The target is an Immunity protein 40 domain-containing protein from Rhizobium smilacinae.

Target sequence: MMRQRLLRDSKMIIAWSAEIDAILSIGRPLFPEHRNWALSRPEALSALAELRKRGIGVLGGDLLVFQSGRFEHTYDNWHCDPVEHERNDVFVNRSINAAIGYVEAYPEGESPPFFVIVPLRTPCA

Starting minibinder sequence: SEREEAIRLLREYLEENGLAAYFSDEEVEKIVDKQIENYRKSPSRSYHLAFGIPLDPLREFLRRLR

Folding the sequences together gives this model.
């Protein structure tokens, strides 16, 4: 009971898949358990190209800056939702294009921007 | 208040996912305030914040409140 309860409480960590982790892990881990990664602009563009190649769409992402030895949330973000009956290959292209556009257009600030990508784990349609 | 309930829900969600230690109380409040603002502007199903973490439970709560 106690061991099972601790595993449940501490292991309710949101995770992607081995394929997605392999793509996103070129970035810097946000949590000790490597749950998600912060990607520089070139890393984000590289990851997006690989996600497109693998047929994996993107629901959106968050913008961070690195200050004082830690990542800080800017509260800027983007999103792209599948539409009803949309084929997965159509969503992949639409969502990756939207993500690339956002990443390329995001301004350089006092601190360099870092991107946290949220992939679609289950293909649509 | 609805804001206070949303804060409690986010804290519970973070605890359930093993993330509570990475967010200060102030950060949780800012996330909730921003999420309420963003939901009013664009009530998207996949809208999520907090380091790329899905916040569907909070968005579902906000949808019920308007």
């Amino acid at each position: 009971m106690m061991r099972q309860r601790l595993l449940r409480d501490s292991k309710m960590i949101i995770a992607w898949s081995a394929e997605i982790d392999a793509i996103l892990s070129i970035g810097r881990p946000l949590f000790p358990e490597h749950r998600n990664w912060a990607l520089s602009r070139p890393e984000a563009l590289s990851a997006l190209a690989e996600l497109r190649k693998r047929g994996i769409g993107v629901l959106g992402g968050d913008l961070l800056v690195f200050q004082s030895g830690r990542f800080e949330h800017t509260y800027d973000n983007w999103h792209c939702d599948p539409v009803e009956h949309e084929r997965n290959d159509v969503f992949v292209n639409r969502s990756i294009n939207a993500a690339i556009g956002y990443v390329e257009a995001y301004p350089e600030g006092e601190s360099p921007p870092f991107f946290v990508i949220v992939p679609l784990r289950t293909p649509c349609a | 208040s609805e804001r206070e309930e949303a804060i409690r829900l986010l804290r519970e969600y973070l605890e359930e996912n093993g993330l509570a230690a990475y967010f200060s109380d102030e950060e949780v409040e800012k996330i909730v305030d921003k999420q309420i603002e963003n939901y009013r502007k664009s009530p998207s199903r996949s809208y999520h914040l907090a380091f790329g973490i899905p916040l569907d439970p909070l968005r579902e709560f906000l949808r019920r409140l308007r």

All structures and binding effects described here are computed predictions that await experimental testing.

## Positions 49 and 51

The first variant has phenylalanine in place of Leu49 and alanine in place of Phe51, both in a binder loop. Leu49 rests against the target's Asn77, and Phe51 against its Leu30, Phe31, Leu64 and His73. Predicted affinity is higher, and this becomes the current lead. Phe49 lies along the target's strand from Leu59 to Asp62 and reaches Val118, while Ala51 makes a backbone hydrogen bond to Asp62. The loop probably seats better, although neither edit can be credited alone.

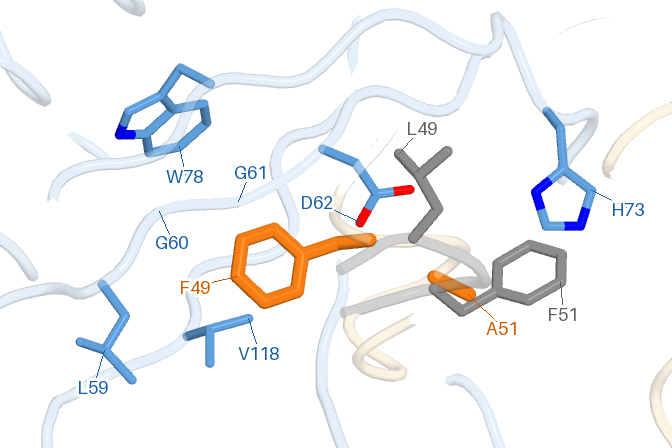
Phenylalanine in place of Leu49 and alanine in place of Phe51 near the target's Gly60, Asp62 and His73, with old side chains gray, new ones orange and target residues blue. Here and below, any dashes link polar atoms that lie close in one sampled model; the text counts only contacts that most of the models share.

## Position 38

Aspartate goes in place of Asn38, a residue in the binder's second helix with no lasting target contact. Predicted affinity rises, and the edit is kept. Asp38 hydrogen-bonds to the target's Asn77, plausibly because a carboxylate is a stronger acceptor than an amide.

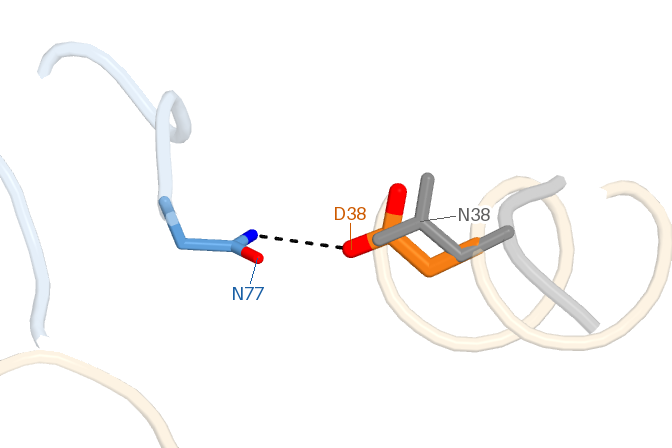
Aspartate in place of Asn38 beside the target's Asn77, with the old binder overlaid on the new pose.

## Positions 45 and 52

The binder loop takes asparagine in place of Arg45 and arginine in place of Gly52. Arg45 hydrogen-bonds to the target's Asn77 and touches His79; the Gly52 backbone bonds to its Asn36 and Asp62. Predicted affinity is much lower, and both edits are dropped. No reliable binding arrangement emerges, so new contacts cannot be read. Crowding at position 52 or the loss of Arg45 could be responsible.

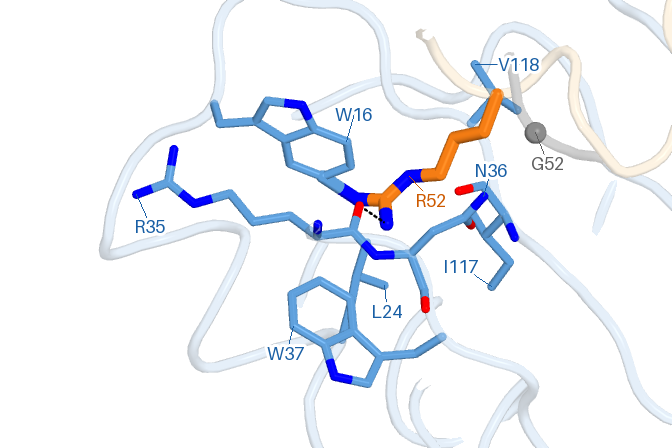
Arginine in place of Gly52 near the target's Trp16, Arg35 and Asn36.

## Positions 27, 44 and 48

This variant has glutamine in place of Glu27, glutamate in place of Ser44 and proline in place of His48. Glu27, in the second helix, touches the target's His73 and lies near its Glu72. In the loop, Ser44 grazes the target's Asp81 and His48 has no persistent partner. Predicted affinity is higher, so all three are carried forward. The new residues make little contact. Relief of repulsion from Glu72 or stiffening of the loop by proline may explain the gain.

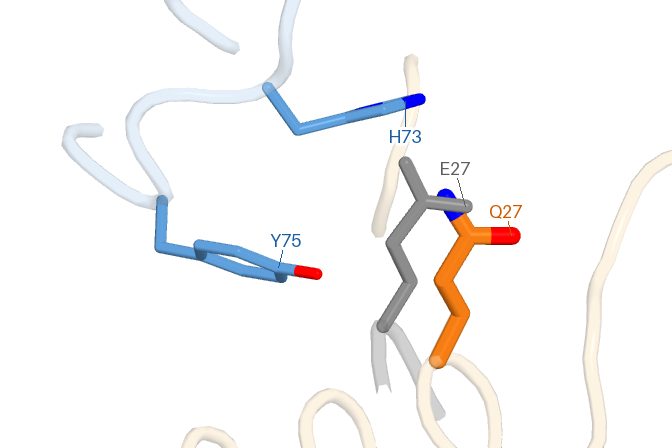
Glutamine in place of Glu27 near the target's His73 and Tyr75.

## Position 51

Leucine goes in place of the binder's Ala51, whose backbone bonds to the target's Asp62. The result is a much lower predicted affinity, and alanine stays. Leu51 keeps that bond and adds contacts with the target's Leu64 and His73. More contact does not help here, perhaps because the extra bulk strains the loop's fit.

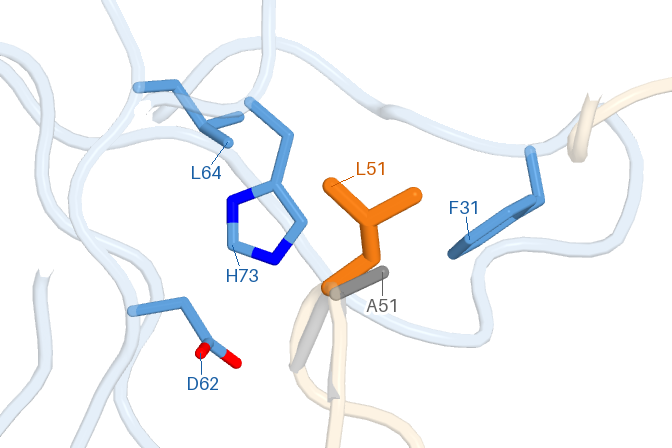
Leucine in place of Ala51 among the target's Phe31, Asp62, Leu64 and His73.

## Positions 17 and 51

Leucine in place of Asn17, in the first helix, accompanies glycine in place of Ala51. Asn17 touches the target's Ile13 and has a backbone hydrogen bond with its Arg35; Ala51 bonds to its Asp62. Predicted affinity falls sharply, and the current lead stands. Leu17 loses the Arg35 bond and only brushes the target, while Gly51 bonds to both Asn36 and Asp62. The lost bond or a more flexible loop may be the cost.

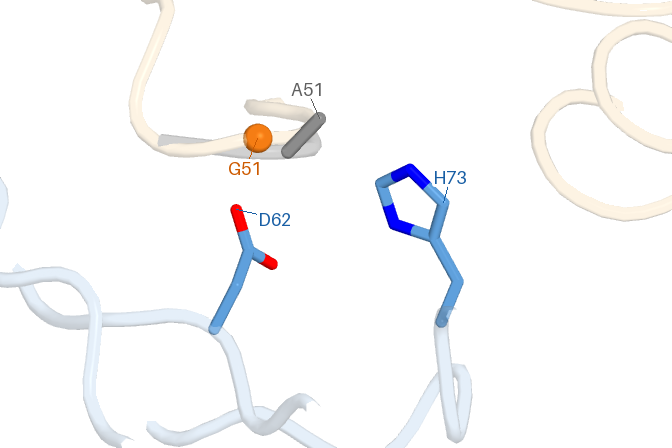
Glycine in place of Ala51 near the target's Asp62 and His73.

## Position 31

The second helix takes threonine in place of Ile31, which skims the target's Tyr75. Predicted affinity is essentially unchanged, and the edit is not adopted. Thr31 makes the same faint contact, suggesting that little depends on a hydrophobic side chain here.

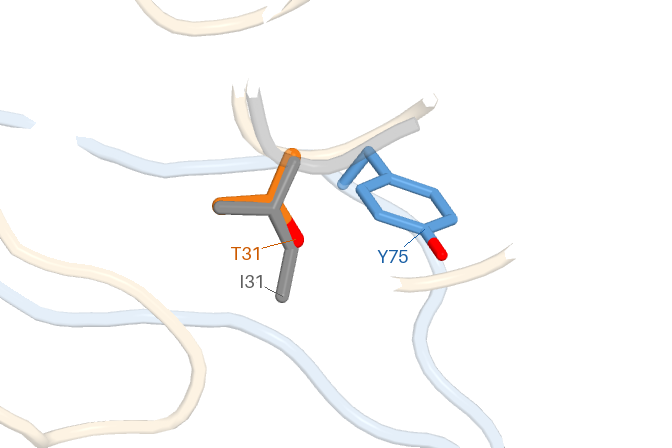
Threonine in place of Ile31 beside the target's Tyr75.

## Positions 31 and 39

Threonine in place of Ile31, next to the target's Tyr75, is now paired with phenylalanine in place of Tyr39, a second-helix residue with no regular target contact. Predicted affinity is higher, making this the current lead. Thr31 still only skims Tyr75, and Phe39 gains no partner, though the binder's Phe23 now meets the target's His73. Since threonine alone was neutral, Phe39 probably supplies the gain, indirectly and perhaps together with Thr31.

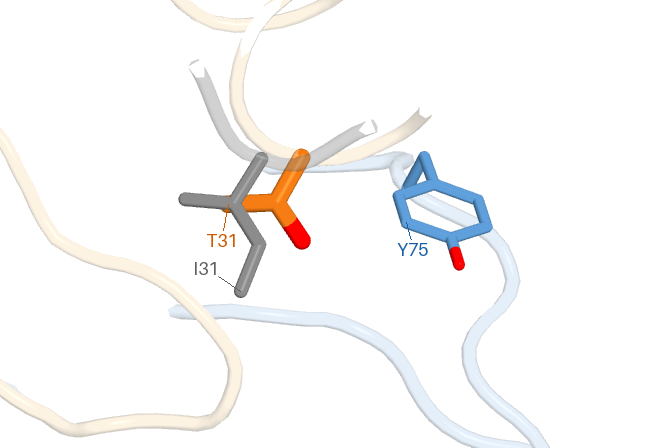
Threonine in place of Ile31 next to the target's Tyr75.

## Positions 30, 34 and 47

Arginine goes in place of both Lys30 and Lys34 in the second helix, and valine in place of the loop's Tyr47. Both lysines lie against the target's Tyr75, with Lys34 also bonding to its backbone; Tyr47 touches the target's Leu59 and Pro82. Predicted affinity is far lower, and none is retained. The arginines preserve the lysines' contacts, whereas Val47 reaches only Leu59. Losing the ring is a plausible cause, though it is not tested alone.

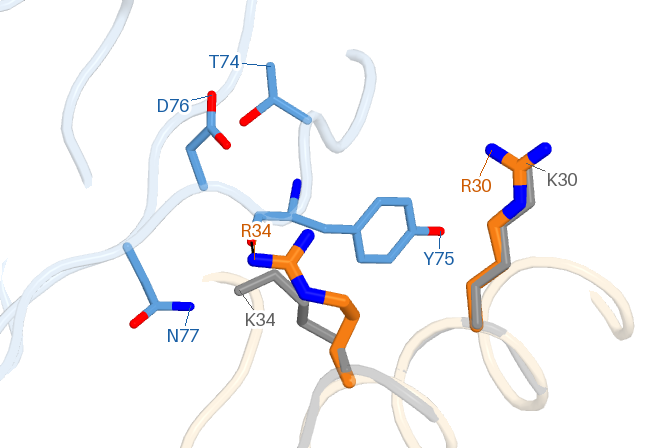
Arginine in place of Lys30 and Lys34 around the target's Tyr75.

## Positions 45, 46 and 49

The loop receives threonine in place of both Arg45 and Ser46, and arginine in place of Phe49. On the target, Arg45 engages Asn77 and His79, the Ser46 backbone bonds to Asp81, and Phe49 covers Gly60 to Asp62 and Val118. Predicted affinity drops steeply, so the variant is discarded. Arg49 forms a salt bridge with Asp62 and bonds to Gly61, Trp78 and His79, but the binder shifts. Both threonines lose their predecessors' hydrogen bonds, and the binder's Asp38 releases Asn77. These losses appear to outweigh the new bonds.

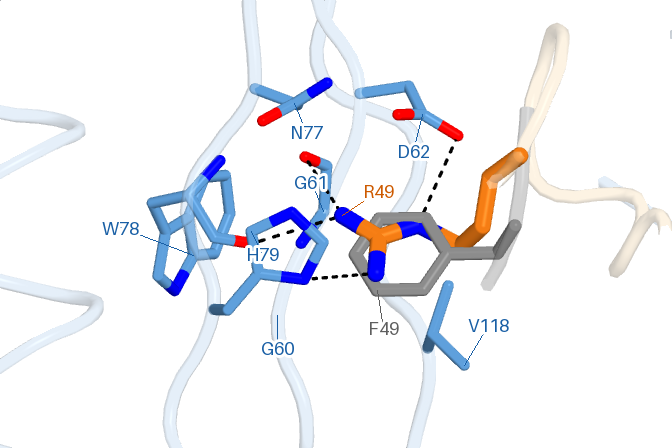
Arginine in place of Phe49 near the target's Gly61, Asp62, Trp78 and His79.

## Positions 44, 47 and 49

This variant puts asparagine in place of Glu44, tryptophan in place of Tyr47 and tyrosine in place of Phe49. These loop residues touch, respectively, the target's His79, its Leu59 and Pro82, and its Gly60 to Asp62 and Val118. Predicted affinity is much lower, leaving the current lead intact. Tyr49 keeps the phenylalanine's contacts and bonds to the Gly61 and Trp78 backbones, but Asn44 and Trp47 make only glancing contact. Either the larger rings fit poorly or the lost contacts matter more.

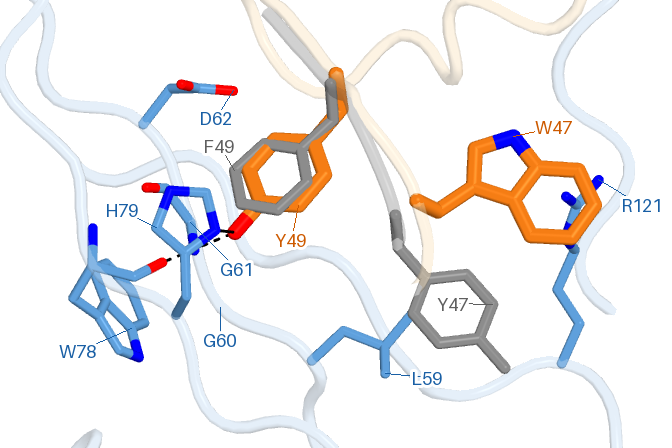
Tyrosine in place of Phe49 and tryptophan in place of Tyr47 near the target's Leu59, Gly61 and Trp78.

## Position 51 again

Asparagine goes in place of the binder's Ala51, the backbone partner of the target's Asp62. A large fall in predicted affinity follows, and the edit is dropped. Asn51 retains that bond and adds another to the target's His73, while the binder's Phe23 loses contact with the histidine. Since leucine also fared poorly, size seems to matter more than polarity here.

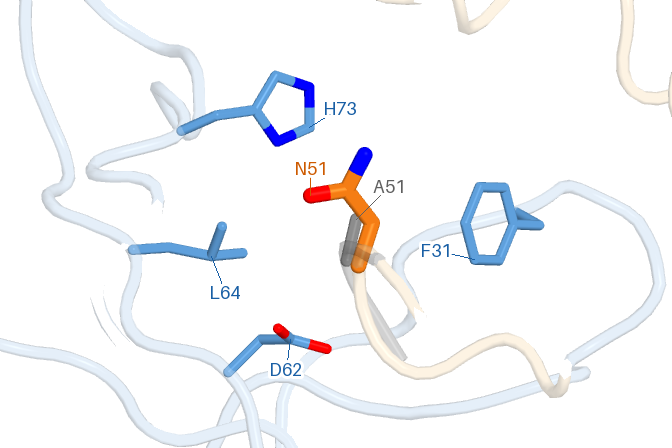
Asparagine in place of Ala51 near the target's Asp62 and His73.

## Positions 19 and 53

Alanine in place of Leu19 comes with tryptophan in place of Ile53. Both original loop residues lean on the target's Phe31, and Ile53 also meets its Ile14. Predicted affinity is far lower, and neither edit is kept. Ala19 no longer reaches the target, while Trp53 keeps both contacts and adds Met12. Uncovering part of Phe31 or overfilling this hydrophobic patch could account for the decline.

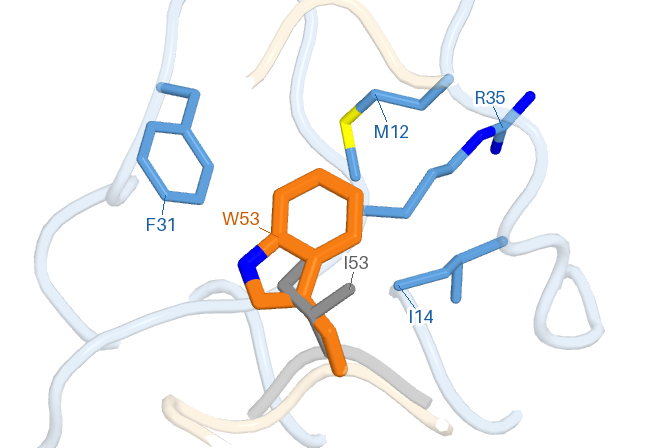
Tryptophan in place of Ile53 among the target's Met12, Ile14 and Phe31.

## Position 49

Valine goes in place of the binder's Phe49, whose ring spans the target's Gly60 to Asp62 and Val118. Predicted affinity is much lower, so phenylalanine remains. Val49 touches only Leu59 and Val118. Glycines leave a strand's backbone exposed, and a flat ring probably covers that surface as a short, branched side chain cannot.

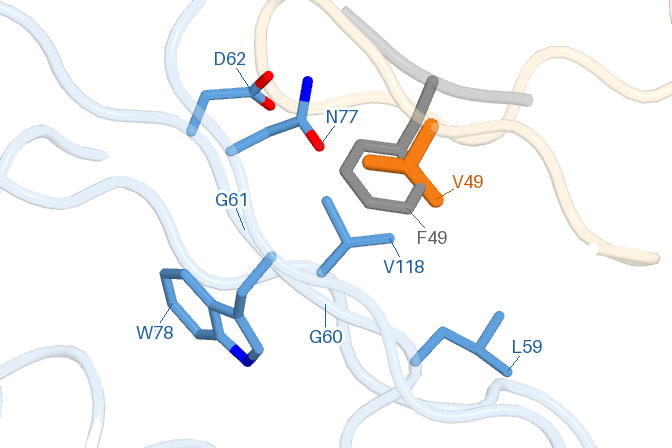
Valine in place of Phe49 near the target's Leu59, Gly60, Gly61 and Val118.

## Positions 27 and 60

The binder takes glutamate in place of Gln27, which brushes the target's His73 and Tyr75, and lysine in place of Glu60, a third-helix residue without a stable target contact. Predicted affinity is lower, and the pair is set aside. The contacts hardly change and do not explain the result. Renewed negative charge near the target's Glu72 is one possibility, but Lys60 may contribute.

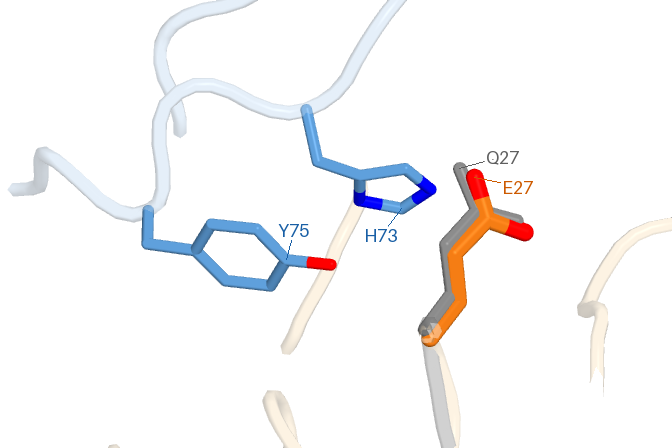
Glutamate in place of Gln27 near the target's His73 and Tyr75.

## Position 17

Arginine goes in place of the binder's Asn17, which touches the target's Ile14 and shares a backbone hydrogen bond with its Arg35. Predicted affinity declines, and asparagine is retained. Arg17 finds no lasting partner. As leucine also lost these kinds of contact, the site seems to suit a compact polar residue.

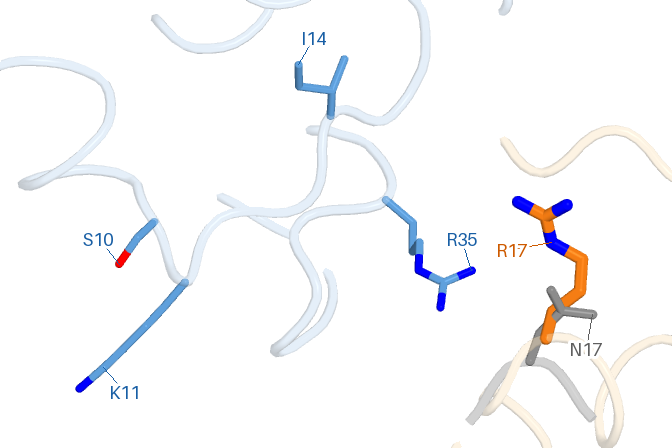
Arginine in place of Asn17 near the target's Ile14 and Arg35.

## Positions 44 and 50

The loop takes glutamine in place of Glu44, which rests on the target's His79, and isoleucine in place of Ala50, which grazes its Asp62. With predicted affinity much lower, the current lead is unchanged. Gln44 loses His79, Ile50 gains little, and the bond from the binder's Asp38 to the target's Asn77 disappears. The lost charge or the added bulk may unsettle the loop.

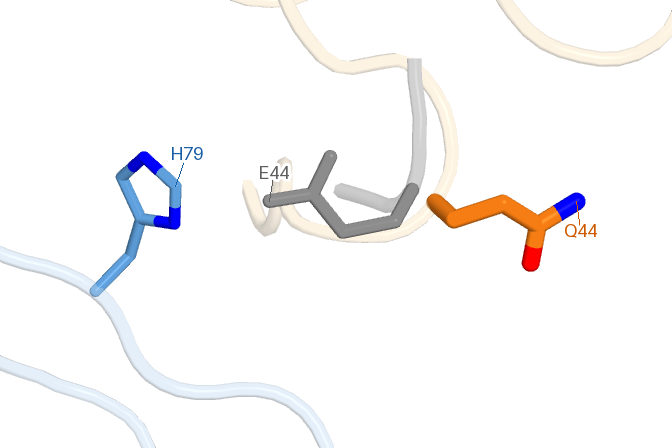
Glutamine in place of Glu44 beside the target's His79.

## Positions 31, 47 and 54

This variant has valine in place of Thr31, leucine in place of Tyr47 and leucine in place of Pro54. On the target, Thr31 skims Tyr75, Tyr47 touches Leu59 and Pro82, and the loop residue Pro54 lies against Trp16. Predicted affinity falls a long way, and all three are dropped. Val31 meets Tyr75 more fully, but both leucines make only marginal contact, and Trp16 is released. The two lost rings are the likelier causes.

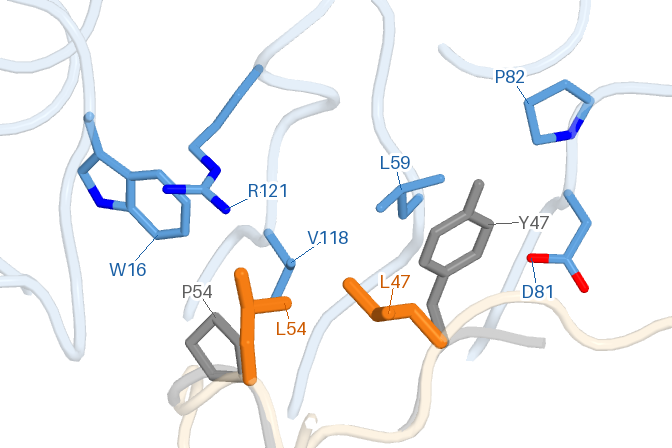
Leucine in place of Tyr47 and Pro54 near the target's Trp16, Leu59 and Pro82.

## Positions 47 and 49

The loop receives histidine in place of both Tyr47, which touches the target's Leu59 and Pro82, and Phe49, which covers its Gly60 to Asp62 and Val118. Predicted affinity is higher, and both edits enter the current lead. His47 lies against Leu59 and Asp81. His49 keeps the phenylalanine's contacts and hydrogen-bonds to Asp62 and the Trp78 backbone. Compact polar rings seem to combine flat contact with hydrogen bonding, although their separate contributions are unresolved.

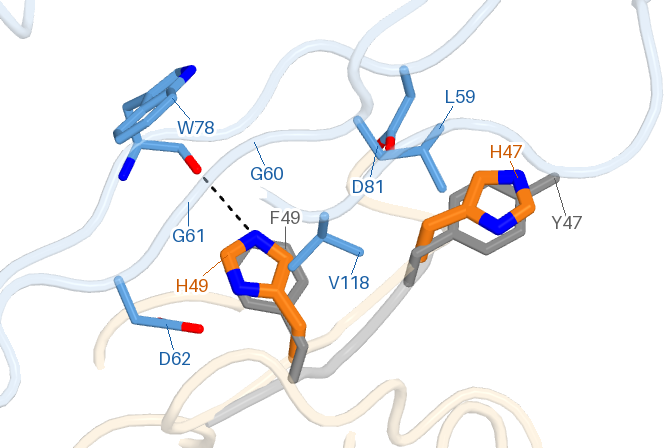
Histidine in place of Phe49 and Tyr47 near the target's Leu59, Asp62, Trp78 and Asp81.

## The resulting design

This last variant is the best overall, with a confidently modelled interface and a predicted affinity far higher than that of the starting design.

Final sequence: SEREEAIRLLREYLEENGLAAYFSDEQVEKTVDKQIEDFRKSPERSHPHAAGIPLDPLREFLRRLR

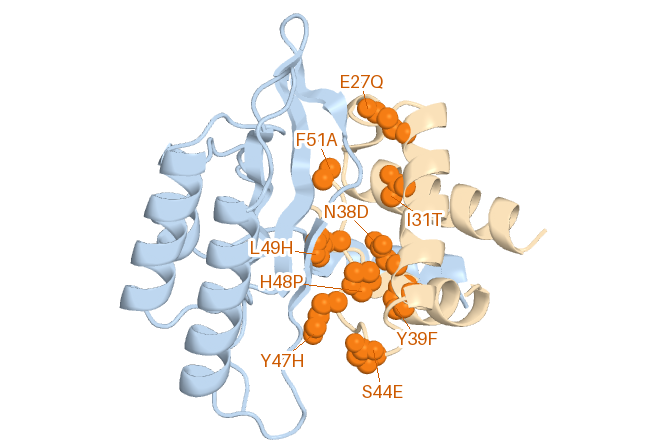
The final complex, with the target pale blue, the binder pale orange and side chains that differ from the start as orange spheres.

## What the predictions favor

The predictions favor a binder loop fitted closely to the target's strand from Leu59 to Asp62. Binder position 49 suits a flat ring, and the best design has histidine both there and at 47. Position 51 favors alanine, with Gly52 beside it, their backbones bonding to the target's Asp62.

Around this center, the favored binder holds the target's Asn77 with Asp38 and Arg45, its Asp81 with Ser46, its Tyr75 with Lys30 and Lys34, and its Arg35 with Asn17. The binder's Leu19, Tyr22, Phe23, Ile53 and Pro54 cover the hydrophobic patch formed by the target's Ile14, Trp16 and Phe31. Gln27, Glu44, Pro48 and Phe39 accompany predicted gains, though none was introduced alone.

The clearest edits to avoid are leucine or asparagine at binder position 51, valine at 49 and arginine at 17. Evidence from combined edits also cautions against an aliphatic residue or tryptophan at 47, bulk at 50, 52 or 53, and negative charge at 27. Added contacts alone do not ensure higher predicted affinity, which appears to depend on preserving the fit of the whole loop.